Side-chain replacements in an antibody Fv designed against a Bradyrhizobium toxin 16 domain protein

An arginine projecting from a helix marked the site, forming a salt bridge with the starting antibody Fv. It belonged to the target, the Novel toxin 16 domain-containing protein of Bradyrhizobium sp., possibly represented here by a single domain. All structures and binding outcomes below were computed, not measured.

Target sequence: MVAVQQCSDAVKNFLQNNVNQICKPYPRRCRPGDSCQSMDDRIVQFSQCANARKTIDDVCFGGGDYGHQIAYTSARQDAAICVGLTPTAHRHDDS

Starting design: VH: EVQLVESGGGLVQPGGSLRLSCAASGYTYDVWFMNWVRQAPGKGLEWVGRILPDIGFTQYSGKFKGRFTISADTSKNTAYLQMNSLRAEDTAVYYCARDSFLFPLGMDVWGQGTLVTVSS VL: DIQMTQSPSSLSASVGDRVTITCRSSQSISKNNPGAILEWYQQKPGKAPKLLIYKFFILQSGVPSRFSGSGSGTDFTLTISSLQPEDFATYYCFQQLLSRLTFGQGTKVEIK

Residues were numbered sequentially along each chain, not by an antibody scheme, and binder residues are labelled heavy or light.

The first variant was heavy Phe57Ser/light Leu98Arg. In CDR-H2, the phenylalanine lay against target Asp40, Ile43, Val44 and Val83, while the CDR-L3 leucine touched target Asp41 and Gln45. The pair ranked worse than the starting design and was dropped. Arginine kept the leucine's partners, but serine only grazed target Ile43 and Val83. Uncovering this largely hydrophobic patch was a likely cost, although the two effects were not separated.

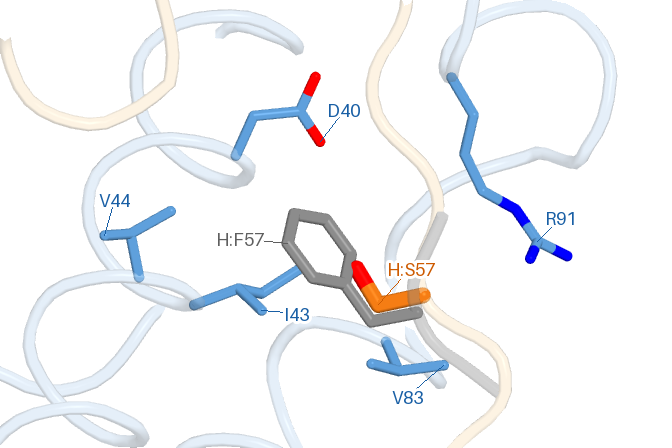
Heavy Phe57Ser, with the old side chain gray, the new one orange, and target Asp40, Ile43, Val44 and Val83 blue. Dashes in these pictures mark polar contacts in a single prediction; the description keeps to bonds found in a majority of the models.

Heavy Pro104Phe/light Leu98Met changed the same leucine along with a CDR-H3 proline that hardly reached target Asn18. This combination was predicted to weaken binding and was set aside. The phenylalanine met target Asn18 and Ile22, and methionine preserved the leucine's contacts. Elsewhere, heavy Phe57 lost target Val83 and heavy Tyr60 lost target His92, suggesting that the local gain came with a poorer overall fit.

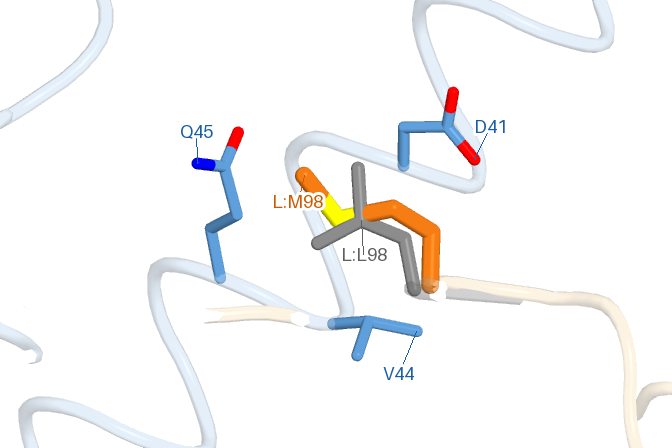
Light Leu98Met beside target Asp41, Val44 and Gln45.

Heavy Ile55Leu altered a CDR-H2 residue resting on target Ala79 and Val83. It was predicted to be helpful, and the variant became the running best. Leucine retained both partners and added target Ala80, although heavy Phe57 and Tyr60 again lost target Val83 and His92. Branching farther from the backbone may have suited this helical surface of small nonpolar side chains.

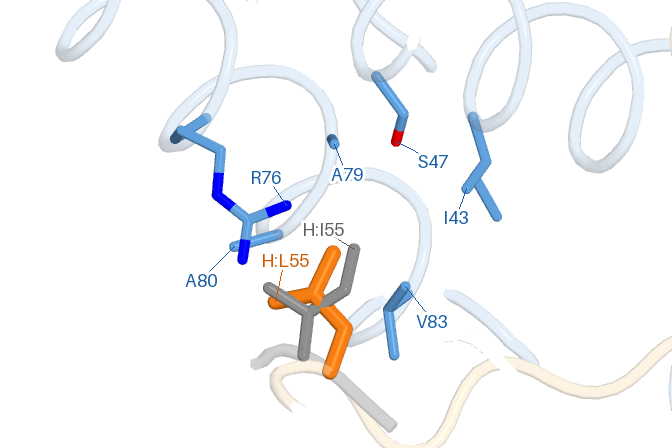
Heavy Ile55Leu among target Arg76, Ala79, Ala80 and Val83.

In CDR-H3, heavy Phe103His replaced a residue that contacted target Ile22 and Gln48 and made a backbone hydrogen bond to target Asn18. The ranking hardly moved, so the running best stood. Histidine kept only the Ile22 contact, which suggested that a smaller, more polar ring was sufficient there.

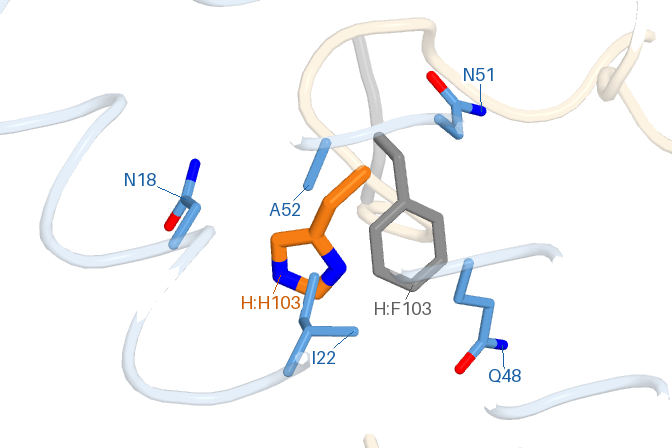
Heavy Phe103His near target Asn18, Ile22 and Gln48.

Next came light Pro34Gln/light Ser99Tyr. The CDR-L1 proline sat against target Pro25. The CDR-L3 serine touched target Asp40 and hydrogen-bonded to target Gln37 and Asp41, also reaching the latter through its backbone. This variant ranked far worse and was discarded. Glutamine merely brushed target Gln45, and tyrosine leaned on Gln37 with none of the serine's hydrogen bonds. Heavy Phe33 gained target Val44, but heavy Trp32 lost target Lys54 and heavy Phe101 lost its backbone bond to target Thr55. A bulky ring probably could not fit the serine's polar niche, though the proline replacement may have contributed.

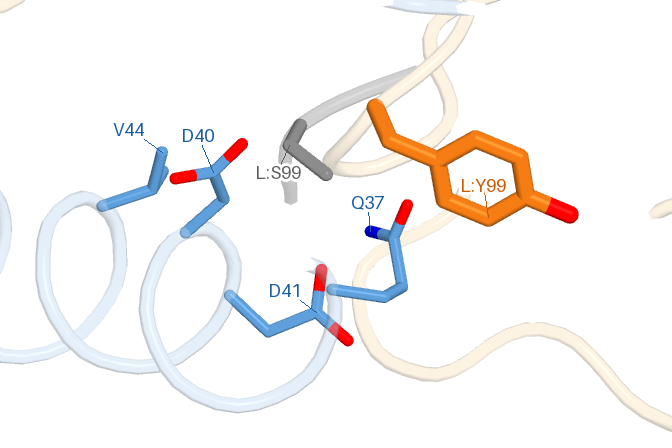
Light Ser99Tyr with target Gln37, Asp40, Asp41 and Val44.

Light Leu98Pro/light Arg100Val flanked that serine, replacing the leucine on target Asp41 and Gln45 and an arginine in marginal contact with target Gln37. The pair was expected to hurt and was not kept. Proline touched target Asp41 and Val44, valine found no stable partner, and light Ser99 lost its bond to Gln37 and its contact with target Asp40. Heavy Trp32 also parted from target Lys54. Proline's restricted backbone may have shifted the loop and its serine.

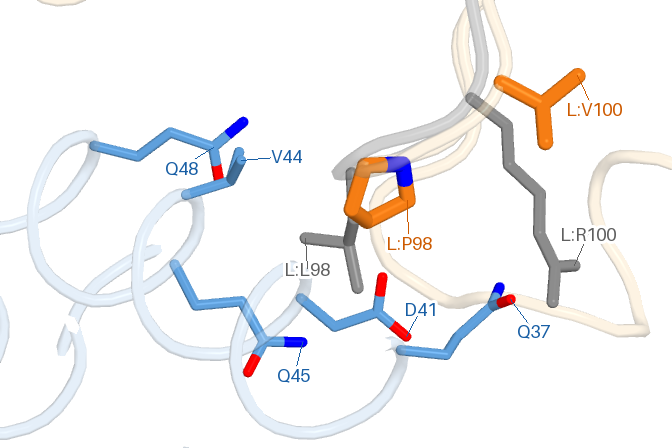
Light Leu98Pro/light Arg100Val facing target Gln37, Asp41, Val44 and Gln45.

Heavy Asp54Glu lengthened the CDR-H2 side chain that formed the salt bridge with target Arg76. It was predicted to be harmless but no better, and aspartate stayed. Glutamate maintained the bridge, while heavy Val31 lost contact with Arg76. The flexible arginine could apparently accommodate either acid.

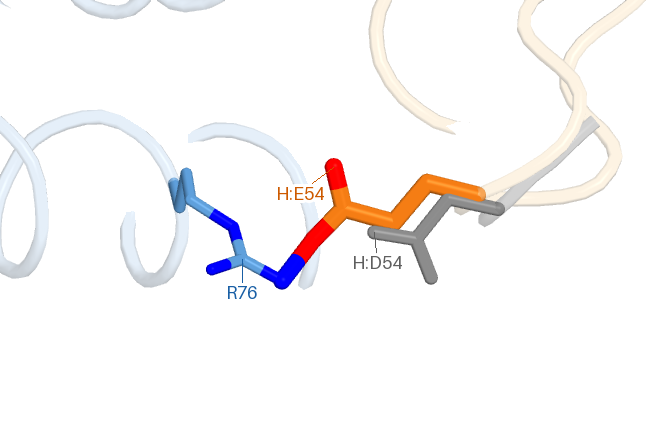
Heavy Asp54Glu opposite target Arg76.

Heavy Val31Thr/light Gly35Phe involved a CDR-H1 valine lying against target Arg76 and a CDR-L1 glycine that scarcely met target Gln48. Together they were predicted to strengthen binding, and both were carried forward. Threonine stayed on Arg76, while phenylalanine spread across target Ile22, Pro25 and Gln45. Light Pro34 moved from target Pro25 to Gln21, light Leu98 gained target Val44, and heavy Trp32 lost target Lys54. Covering nonpolar surface where glycine offered no side chain was a plausible benefit, but neither replacement was tested alone.

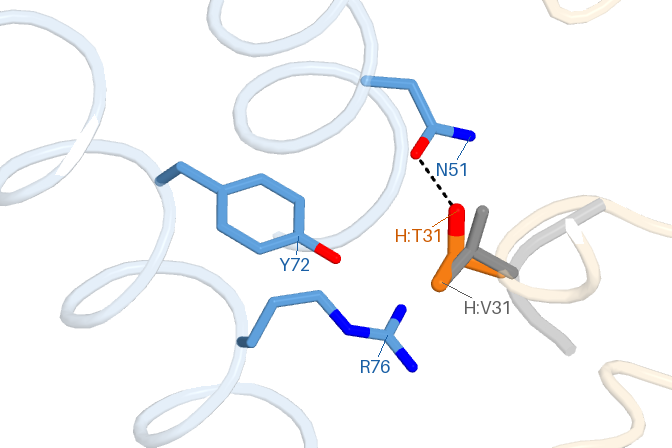
Heavy Val31Thr near target Asn51, Tyr72 and Arg76.

Light Phe35Leu then exchanged the ring covering target Ile22, Pro25 and Gln45 for an aliphatic side chain. The variant ranked about level with the running best, which was retained. Leucine held only Gln45, and the contacts did not explain why losing the others cost so little.

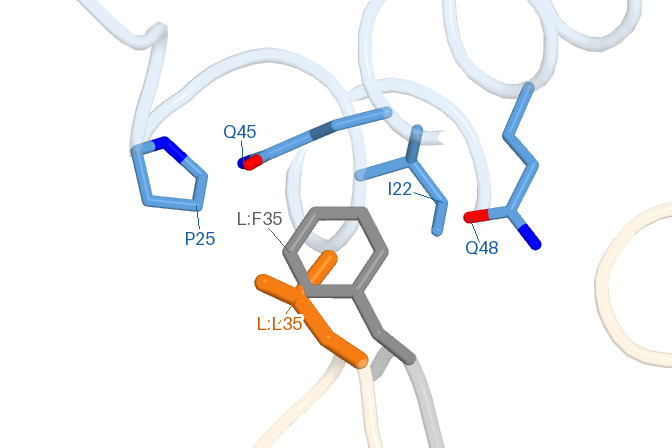
Light Phe35Leu beside target Ile22, Pro25, Gln45 and Gln48.

Heavy Phe101Asn/light Phe35Tyr changed that same ring and a CDR-H3 residue whose backbone bonded to target Thr55. Predicted binding was essentially unchanged, and neither replacement was adopted. Asparagine preserved the bond, as might be expected of a main-chain interaction. Tyrosine kept the ring's contacts and added a hydrogen bond to the backbone of target Ile22, without net benefit to the pair.

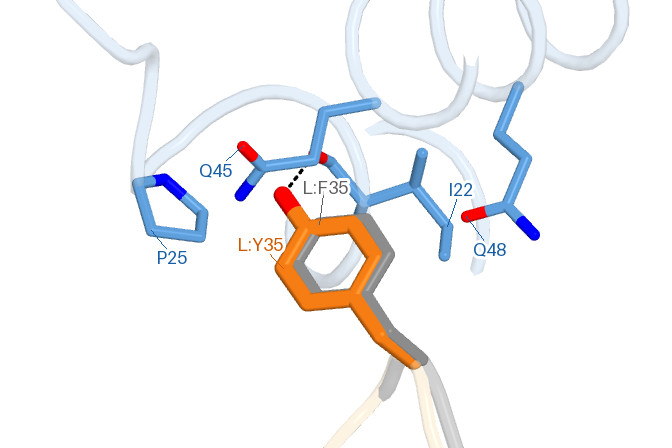
Light Phe35Tyr with target Ile22, Pro25, Gln45 and Gln48.

Heavy Phe57Leu replaced the CDR-H2 ring, which now contacted target Asp40, Ile43 and Val44. This single change was predicted to be very harmful and was rejected. Leucine reached only Ile43. Hydrophobicity alone therefore seemed insufficient, and the broad face of an aromatic ring was probably needed to span this stretch of helix.

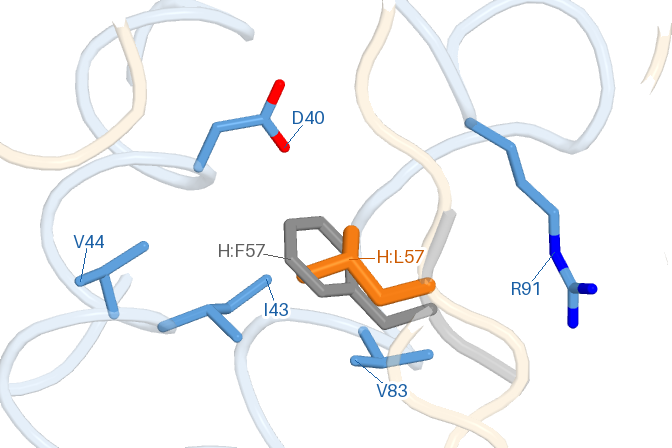
Heavy Phe57Leu among target Asp40, Ile43, Val44 and Val83.

Heavy Thr31Asp/heavy Asp54Gln altered two partners of target Arg76, the threonine beside it and the aspartate paired with its charge. The result was about neutral, leaving the running best in place. The new aspartate left Arg76 and made a backbone hydrogen bond to target Asn51. Glutamine only skimmed the arginine, and heavy Leu55 lost contact with it too. Either the salt bridge contributed little or the change at heavy position 31 offset its loss.

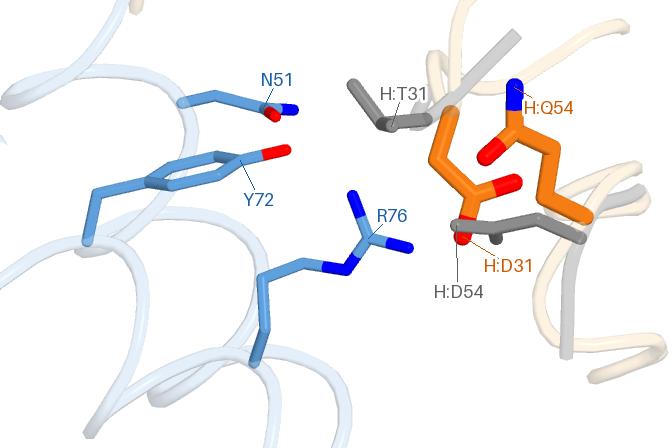
Heavy Thr31Asp/heavy Asp54Gln around target Asn51, Tyr72 and Arg76.

Heavy Phe57Tyr/heavy Phe103Tyr added a hydroxyl to each of two rings, the first on target Asp40, Ile43 and Val44 and the second on target Asn18 and Ile22. The variant ranked better and became the running best. Heavy Tyr57 hydrogen-bonded to Asp40 and lay against target Ile43 and Val83. Heavy Tyr103 kept its neighbours and formed a backbone bond to Asn18 and a side-chain bond to target Gln21. Tyrosine likely suited these nonpolar patches with polar rims, though each replacement's share remained unknown.

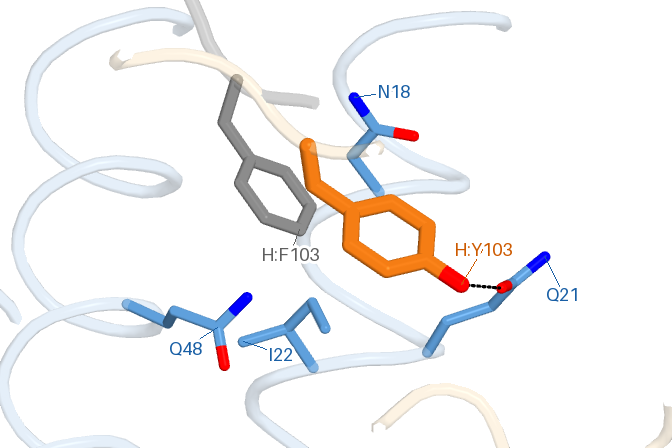
Heavy Phe103Tyr near target Asn18, Gln21, Ile22 and Gln48.

Heavy Phe101Pro/heavy Leu102Val shrank adjacent CDR-H3 residues, the phenylalanine then touching target Asn51 and the leucine target Leu15 and Thr55. The pair was expected neither to help nor to hurt and was not taken up. Proline made only glancing contact with Asn51 and Thr55, as did valine with Leu15 and Thr55, and heavy Thr31 lost its hydrogen bonds to Asn51. This part of the interface apparently contributed little.

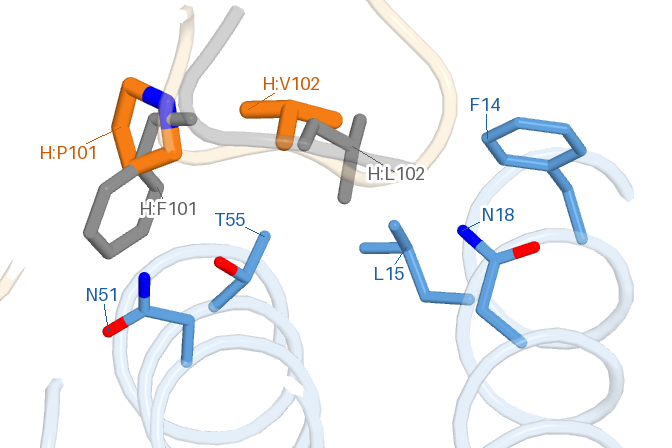
Heavy Phe101Pro/heavy Leu102Val facing target Phe14, Leu15, Asn18, Asn51 and Thr55.

Heavy Trp32Tyr/light Phe35Leu replaced a CDR-H1 tryptophan, by then on target Ser47 and Gln48, and the ring over target Ile22, Pro25 and Gln45. The ranking was much the same, and the running best held. Tyrosine contacted target Asn51, while heavy Phe101 traded that residue for a backbone bond to target Thr55. Leucine this time kept all of the ring's partners, again suggesting that light position 35 need not be aromatic.

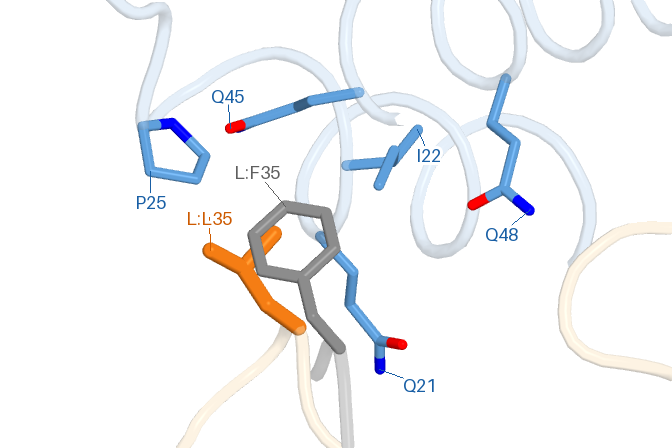
Light Phe35Leu among target Gln21, Ile22, Pro25 and Gln45.

The overall best design carried heavy Val31Thr/Ile55Leu/Phe57Tyr/Phe103Tyr and light Gly35Phe. It ranked far better than the start, and its interface was predicted with confidence.

Final design: VH: EVQLVESGGGLVQPGGSLRLSCAASGYTYDTWFMNWVRQAPGKGLEWVGRILPDLGYTQYSGKFKGRFTISADTSKNTAYLQMNSLRAEDTAVYYCARDSFLYPLGMDVWGQGTLVTVSS VL: DIQMTQSPSSLSASVGDRVTITCRSSQSISKNNPFAILEWYQQKPGKAPKLLIYKFFILQSGVPSRFSGSGSGTDFTLTISSLQPEDFATYYCFQQLLSRLTFGQGTKVEIK

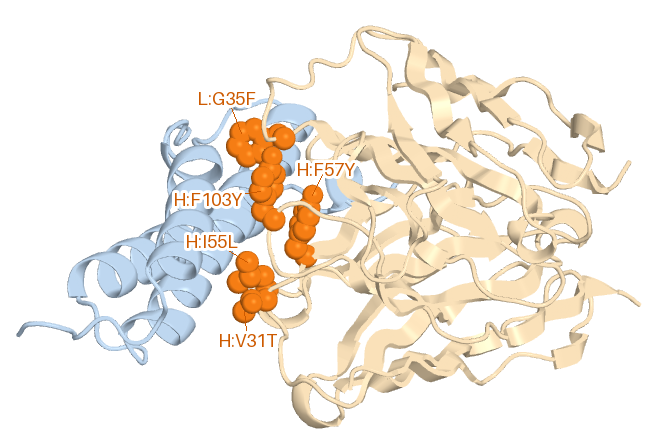
The whole final complex, with the target pale blue, the binder pale orange and the side chains that differ from the start as orange spheres.

The predictions most clearly favored an aromatic ring at heavy position 57, over target Asp40 and Ile43, and leucine rather than isoleucine at heavy 55, against target Ala79, Ala80 and Val83. Tyrosines at heavy 57 and 103 were favored as a pair, bonding to target Asp40 and Gln21. So were threonine at heavy 31 and phenylalanine at light 35, where leucine served about as well. Light Ser99, bonded to target Gln37 and Asp41, and its neighbour Leu98 appeared worth keeping, although that evidence came only from paired replacements. Heavy positions 32, 54, 101 and 102 tolerated the changes tried. The predictions argued against leucine at heavy 57 and, less directly, against serine there, phenylalanine at heavy 104, glutamine at light 34, tyrosine at light 99, and arginine, methionine or proline at light 98.